Minibinder design against a Flavobacteriaceae sigma-70 region 4 domain protein

The site posed a problem of mixed chemistry: a binder had to cover a largely helical surface of aliphatic and aromatic side chains while accommodating the charged and polar groups among them. The target was an RNA polymerase sigma factor 70 region 4 type 2 domain-containing protein from Flavobacteriaceae, and the binder was a 63-residue minibinder. All structures and binding effects were computed, and none was measured experimentally.

Target sequence: MSLNNEEIIWSLFLQGDTNAFSLLFKKYYSPLYNYGIKLCSNTCVTEDCLQGFFVYLYENRNTIGEVKNIKAYLFISFRRTLFSALKKERNFTDLNSDTQNSSNFEFSPEELKIHQEISFAQTSSITLILNTLAPREREVIYLKYFGALSMSEIASTMDISYQSVLNTLQKAFSKIRKTIENNLLSAILKK

Starting binder: SKELKREYRSQASTVYGLILIFKPNPDDPDQISFPDYAKLKRDFVSELRRLYKIIKKAEKEAN

Co-folded model of the target and the binder:
């Protein structure tokens, strides 16, 4: 198993190379930002947390050390940072119940534009179908196919078992098939 | 029916887009152990073919 480009960049970053840090920032800022927005729908909190997260990474690089999976580490660590910040915000606001917090984790047509093979005409319909999924199902789909995380990386990021990730994906695909079937049947019965 | 054919084609286009999104990444280590993509693709295409036959039959009977 040879070192890949990302493992080399991570090693240089740990040694204090500022160009390596810049490359990590360039590569991961947008994916982590988009993930943060889906988790909380708050641009200000997400931006503050993400900027602070990268500052923390750089300042504490000597403590972090070698990691087996760089992408998973970054997603796990950012997710934890964001939820900690969101918890602090609740503790500062009125103690009225926010127990019905919904992480919407909604897909948007803009995300589908990144896939150059998908036309604008397709994006609206696909977004509607994906957003029929439960929030946990949407998060797993996002991390797998938009974040390009492996199932073991997703399991670590969401703090659930590998089997739970697999079951969630299978449920999501089943719901997508049923939604498509119902849409086609509805079009036929409408006439 | 003109509107029914248009709706079918819209749904088929949507299904094709979903297949592209769920296409396995060759660099993904889970790709070999996740057989559901092939089944998903097969089931989607099969369902579209089934419904296309229903539409075609309904058109013949209307004439």
């Amino acid at each position: 198993m040879s070192l890949n480009n990302e493992e080399i960049i991570w090693s240089l970053f740990l040694q204090g190379d500022t160009n390596a840090f810049s490359l990590l920032f360039k590569k991961y800022y947008s994916p982590l930002y988009n993930y943060g927005i889906k988790l909380c729908s708050n641009t200000c909190v997400t931006e503050d947390c993400l900027q602070g997260f990268f500052v923390y990474l750089y300042e504490n690089r000597n403590t972090i050390g070698e990691v087996k999976n760089i992408k998973a580490y970054l997603f796990i660590s950012f997710r934890r940072t964001l939820f900690s910040a969101l918890k602090k915000e609740r503790n500062f606001t009125d103690l009225n119940s926010d127990t019905q917090n919904s992480s919407n984790f909604e897909f948007s047509p803009e995300e589908l534009k990144i896939h150059q093979e998908i036309s604008f005409a397709q994006t609206s319909s696909i977004t509607l179908i994906l957003n029929t999924l439960a929030p946990r199902e949407r998060e797993v789909i996002y991390l797998k196919y938009f974040g390009a995380l492996s199932m073991s990386e997703i399991a670590s990021t969401m703090d659930i078992s590998y089997q739970s990730v697999l079951n969630t994906l299978q449920k999501a695909f089943s719901k997508i098939r049923k939604t498509i079937e119902n849409n086609l049947l509805s079009a036929i019965l409408k006439k | 029916s003109k509107e029914l054919k248009r709706e079918y084609r819209s749904q088929a286009s949507t299904v094709y887009g979903l297949i592209l999104i769920f296409k396995p990444n060759p660099d993904d280590p889970d790709q070999i152990s996740f057989p559901d993509y092939a089944k998903l693709k097969r089931d989607f295409v099969s369902e579209l073919r089934r419904l296309y036959k229903i539409i075609k039959k309904a058109e013949k009977e209307a004439n």

Each variant carried one replacement in the binder and was compared with the parent, the best design up to that point.

Variant 1. F22->N replaced a helix 1 phenylalanine that lay against target I141, Y145, F173 and I176. The modelled interaction became much weaker, and the starting design remained the parent. The variant could not be placed reliably on the target. A small polar amide was probably a poor substitute for a ring among these hydrophobic neighbours.

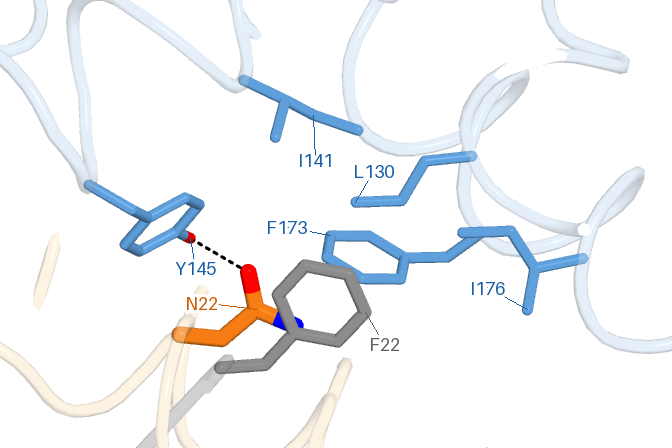
F22->N beside target L130, I141, Y145, F173 and I176, with the old side chain in gray, the new one in orange and target residues in blue. Dashes in these pictures mark polar contacts in a single prediction; the text follows the consensus of the predictions, so the two can differ.

Variant 2. L18->Y changed a helix 1 leucine that touched target I126 and I180. This weakened the modelled interaction and was dropped. No dependable pose emerged, perhaps because tyrosine was too large and polar for the space between the isoleucines.

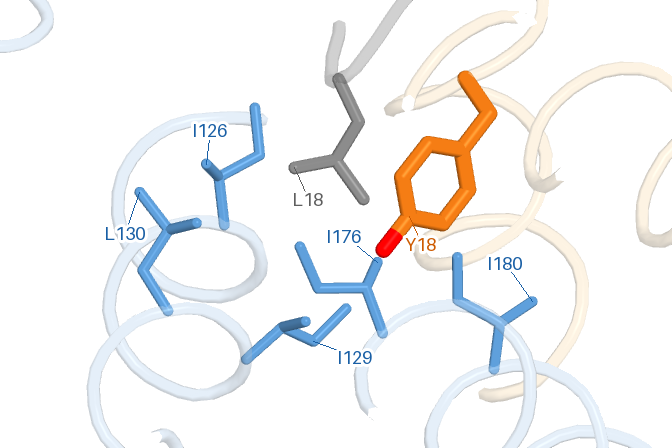
L18->Y, laid onto the parent's pose, near target I126, I176 and I180.

Variant 3. F22->Y added a hydroxyl to the ring contacting target I141, Y145, F173 and I176. The modelled interaction was weaker, so F22 stayed. The binder's placement was uncertain; the hydroxyl may have lacked room or a hydrogen-bond partner.

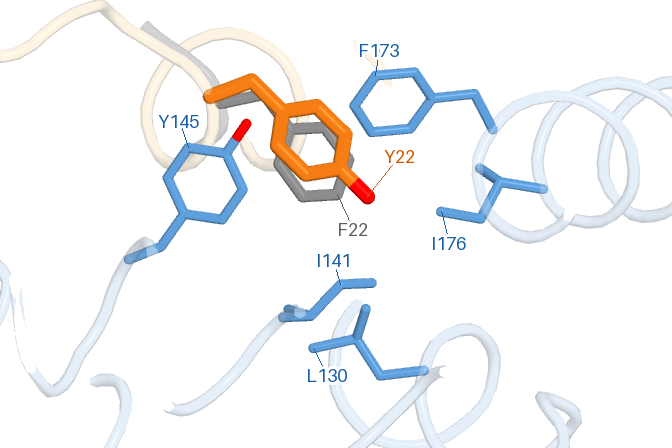
F22->Y among target L130, I141, Y145, F173 and I176.

Variant 4. S13->T altered a helix 1 serine that hydrogen-bonded to target Q122 through both backbone and side chain. The modelled interaction hardly changed, and the parent was retained. T13 kept the backbone bond and exchanged the other for a packing contact, apparently an even trade.

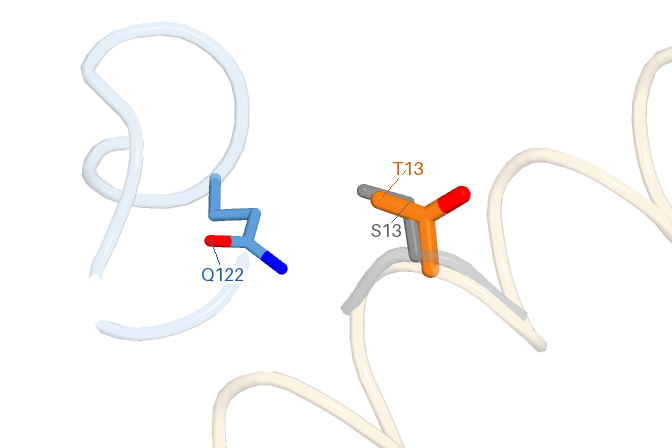
S13->T next to target Q122.

Variant 5. L40->M replaced a helix 3 leucine resting on target F173. With the modelled interaction about the same, L40 was kept. Methionine met the same ring, suggesting that either hydrophobic side chain could serve, although a few contacts elsewhere disappeared.

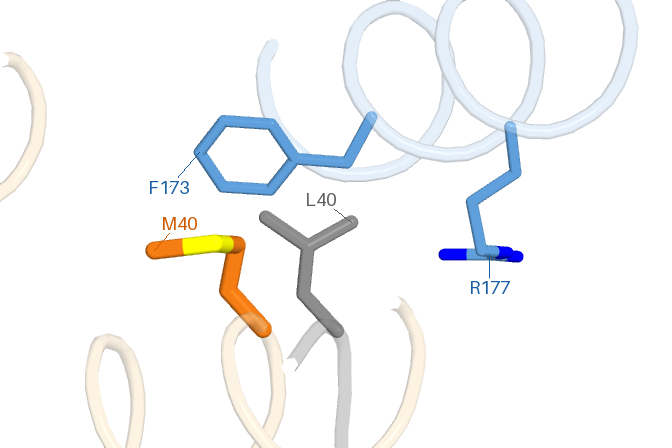
L40->M near target F173 and R177.

Variant 6. D30->Q neutralised a helix 2 aspartate that formed a salt bridge with target K144, touched S150 and M151, and hydrogen-bonded to the M151 backbone. The modelled interaction was essentially unchanged, as was the parent. Q30 made no lasting contact, and binder D28 also lost its bridge to K144. New contacts elsewhere, including a salt bridge from binder R50 to target E181, may have compensated.

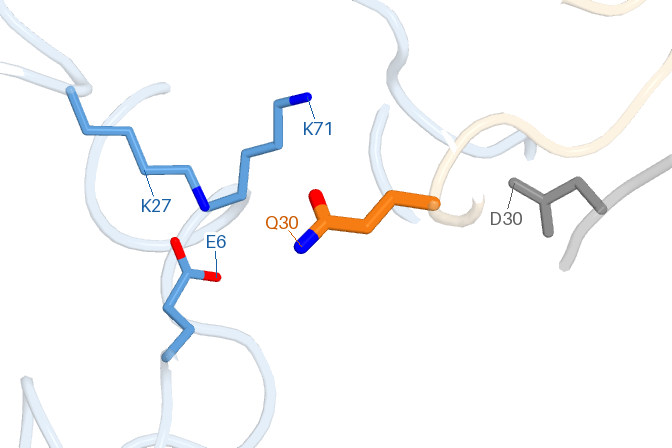
D30->Q, with the old binder laid onto the new pose, and target E6, K27 and K71.

Variant 7. L20->F enlarged a helix 1 residue that leaned on target E117. It made no appreciable difference to the modelled interaction and was set aside. The ring also reached target I118, without evident benefit.

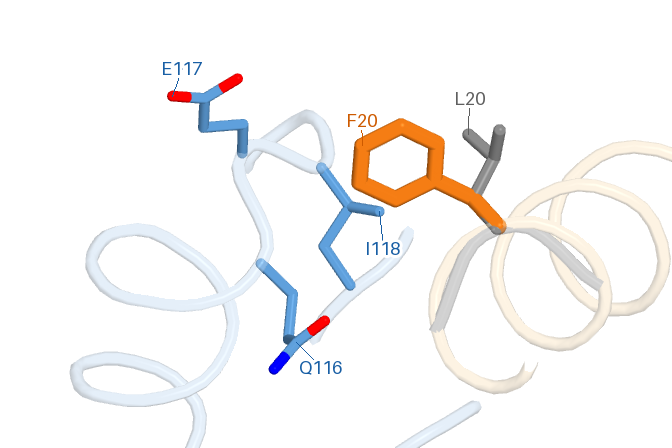
L20->F beside target Q116, E117 and I118.

Variant 8. L20->I put a beta-branched side chain at the same contact with target E117. The modelled interaction grew stronger, and this variant became the parent. I20 touched E117 and I118, as phenylalanine had, so that contact alone did not explain the gain. Isoleucine may have fitted this loop better, or the binder may have settled differently: its E7 and I55 now met target L184, while its D43 lost a salt bridge to target R177.

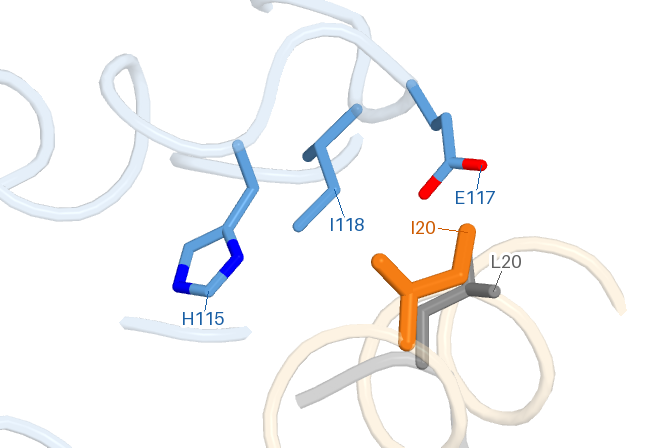
L20->I beside target H115, E117 and I118.

Variant 9. F22->Y was tested on the new parent, again changing the ring set against target I141, Y145, F173 and I176. The modelled interaction weakened sharply, and the replacement was discarded. Once more no reliable pose was found, consistent with a hydroxyl being unwelcome in this pocket.

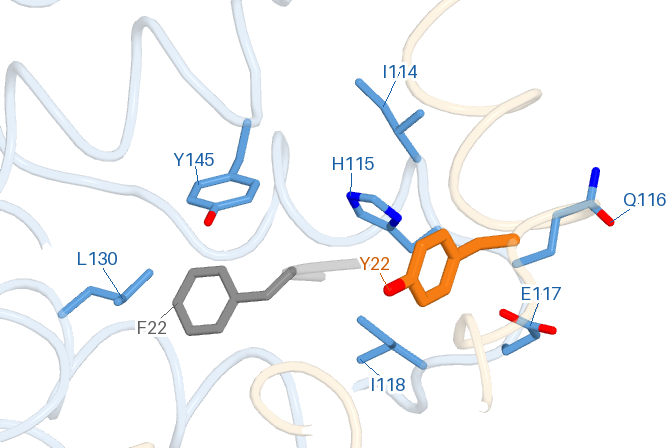
F22->Y, laid onto the parent's pose, with target I114 to I118, L130 and Y145.

Variant 10. Q11->F replaced a helix 1 glutamine that touched target I180 and N183 in the parent. A weaker modelled interaction resulted, and Q11 was retained. F11 lay on N183 and L184, while binder E7 lost target L184 and binder F44 lost target I176. The rigid ring may have disturbed the surrounding packing.

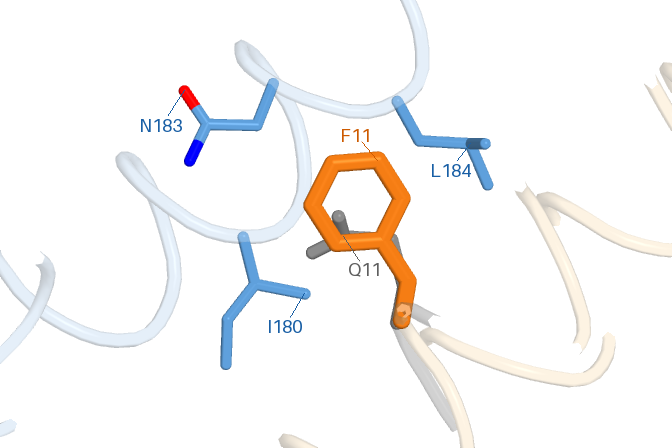
Q11->F near target I180, N183 and L184.

Variant 11. L18->I moved the branch point of a side chain then contacting target I126. The modelled interaction got weaker, leaving the parent in place. I18 kept I126 and added I176, so the contacts gave no clear explanation. Together with the tyrosine result, this suggested a preference for leucine's particular shape.

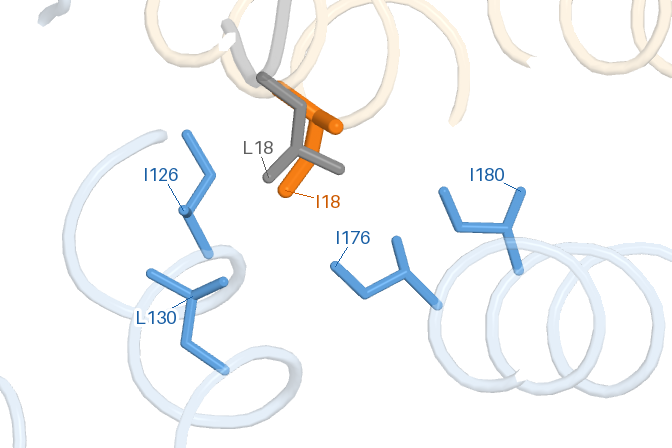
L18->I among target I126, L130, I176 and I180.

Variant 12. E47->D shortened a helix 3 acid that sat close to the like charge of target E181. This strengthened the modelled interaction, and the variant took over as parent. D47 formed a salt bridge with target R177, and binder D43 regained its own. The shorter side chain probably exchanged a repulsion for an attraction.

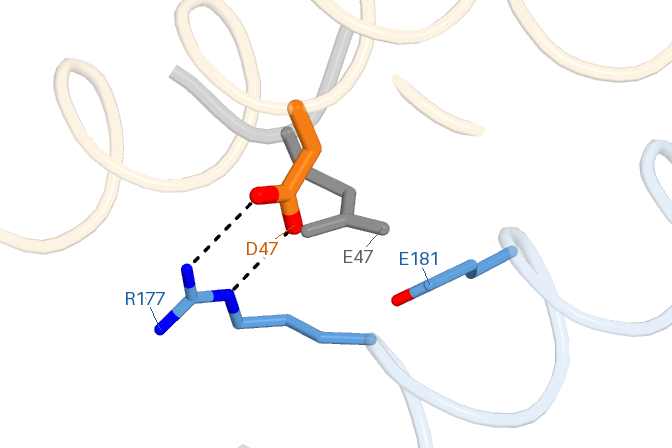
E47->D with target R177 and E181.

Variant 13. F22->R put a positive charge in place of the ring that met target I141, Y145, F173 and I176. The modelled interaction was far weaker, so the parent stood. The prediction settled on no trustworthy pose, plausibly because burying a charge among nonpolar groups is costly.

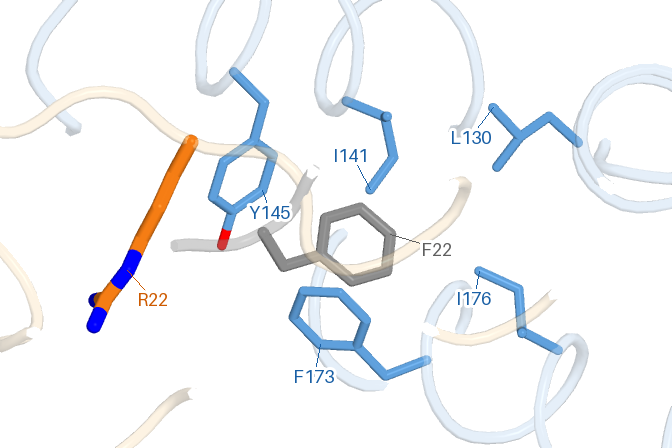
F22->R, laid onto the parent's pose, among target L130, I141, Y145, F173 and I176.

Variant 14. D43->W replaced a helix 3 aspartate that lay against target R177 and paired with its charge. The variant was dropped for a much weaker modelled interaction. W43 touched target F173, S174 and R177, but the salt bridge was gone and binder D47 now sat near target E181. The bulky ring probably upset the charge arrangement and shifted the binder, whose E7 and I55 lost target L184.

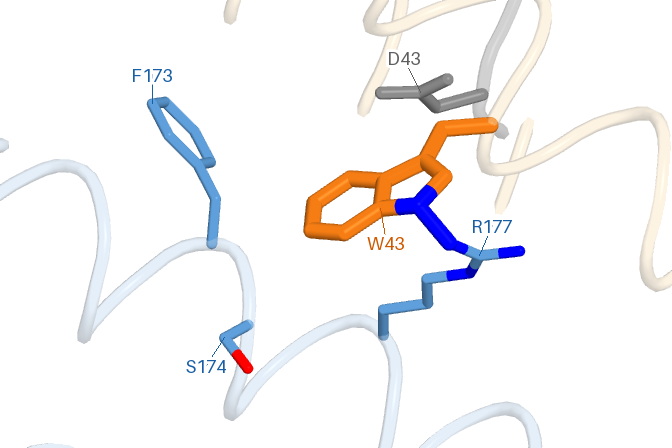
D43->W against target F173, S174 and R177.

Variant 15. G17->I added a side chain where helix 1 only grazed target I118, Q122 and I126. The modelled interaction became far weaker, and glycine stayed. I17 contacted these same residues, but binder S13 lost its backbone bond to Q122, T14 lost target S125, and I20 lost I118. The added bulk probably propped the helix away from the target.

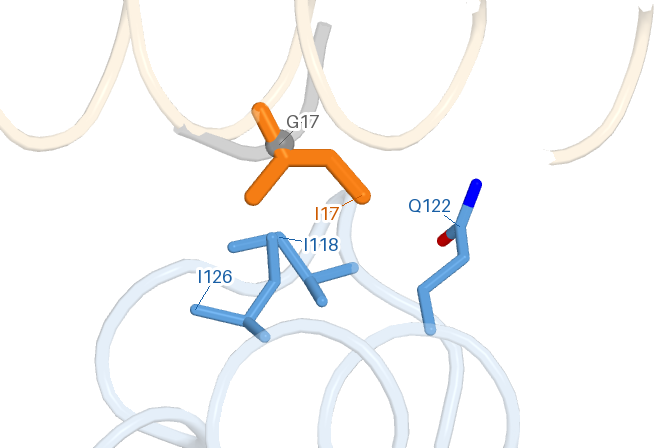
G17->I facing target I118, Q122 and I126.

Variant 16. K41->V replaced a helix 3 lysine with no persistent target contact. The modelled interaction came out stronger, making this the new parent. V41 rested on target F173, probably extending the hydrophobic cover of that ring. Elsewhere, binder Y8 met target A187 and binder Q11 hydrogen-bonded to the backbone of target N183 and L184, though some other packing was lost.

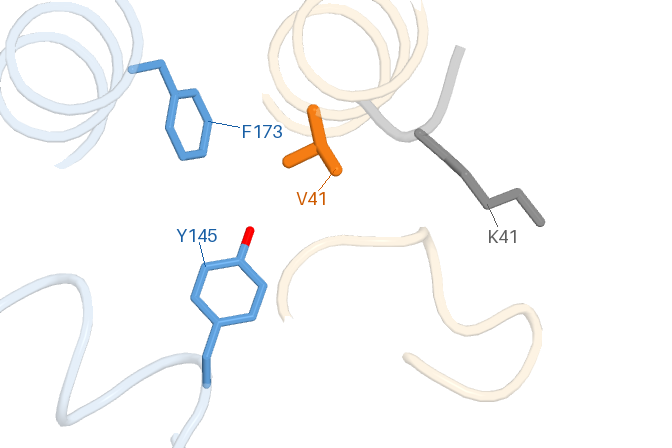
K41->V, with the old binder laid onto the new pose, near target Y145 and F173.

Variant 17. F22->W enlarged the ring that now contacted target L130, I141, Y145, F173 and I176. This greatly weakened the modelled interaction and was not carried forward. W22 lost L130 and I141, and binder Q11 lost its hydrogen bonds to the target backbone. The indole was probably too large to sit as deeply as phenylalanine.

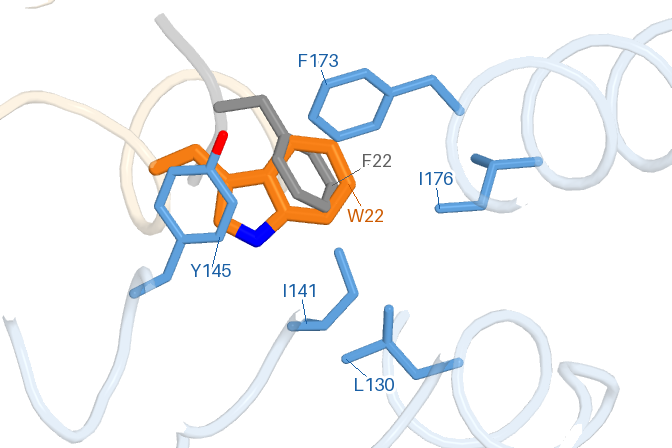
F22->W among target L130, I141, Y145, F173 and I176.

Variant 18. E7->D shortened a helix 1 acid that just brushed target A187 and K190. The modelled interaction stayed about level, and E7 was kept. D7 had only marginal contact with A187, as expected of a peripheral position.

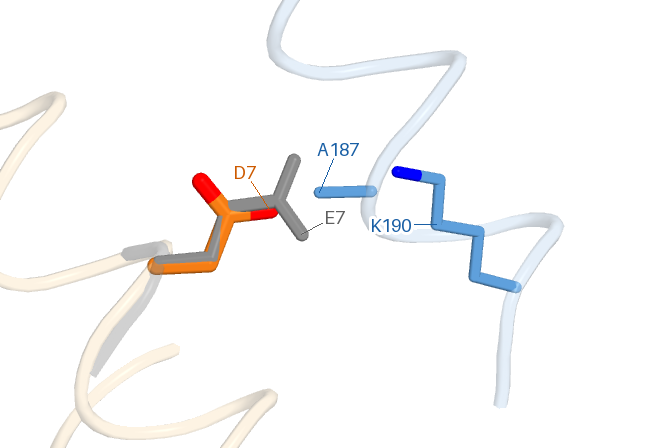
E7->D near target A187 and K190.

The best design was variant 16, which combined L20->I, E47->D and K41->V. Its modelled interaction was much stronger than that of the starting design, and its interface was predicted with confidence.

Final binder: SKELKREYRSQASTVYGLIIIFKPNPDDPDQISFPDYAKLVRDFVSDLRRLYKIIKKAEKEAN

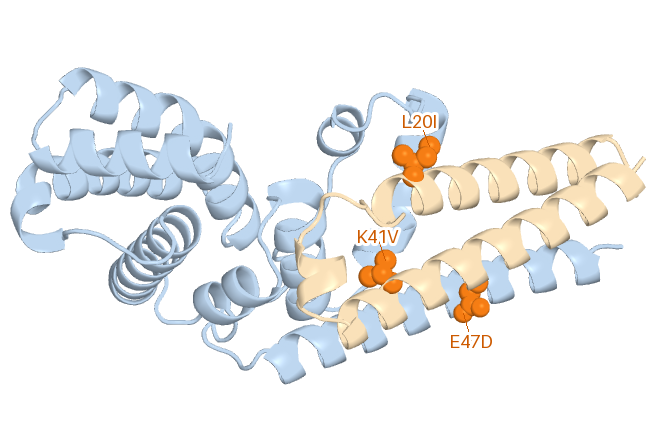
The final complex, with the target in pale blue, the binder in pale orange and the replaced side chains as orange spheres.

The predictions favoured a closely fitted hydrophobic core. Binder F22 occupied the pocket of target L130, I141, Y145, F173 and I176, where polar, charged and larger replacements all weakened the modelled interaction. Leucine was preferred at binder position 18, against target I126 and I180, and glycine at 17 apparently let helix 1 approach closely. Isoleucine at 20 suited the target's E117 and I118 loop, while valine at 41 joined binder L40 and F44 on target F173.

Around that core, the predictions favoured aspartate at binder position 47, paired with target R177 and clear of E181, and glutamine at 11, bonded to the target backbone. The replacements tried at 7, 13, 30 and 40 mattered little. They argued against polarity at 22, an isoleucine-sized side chain at 17, and large rings at 11, 18 and 43.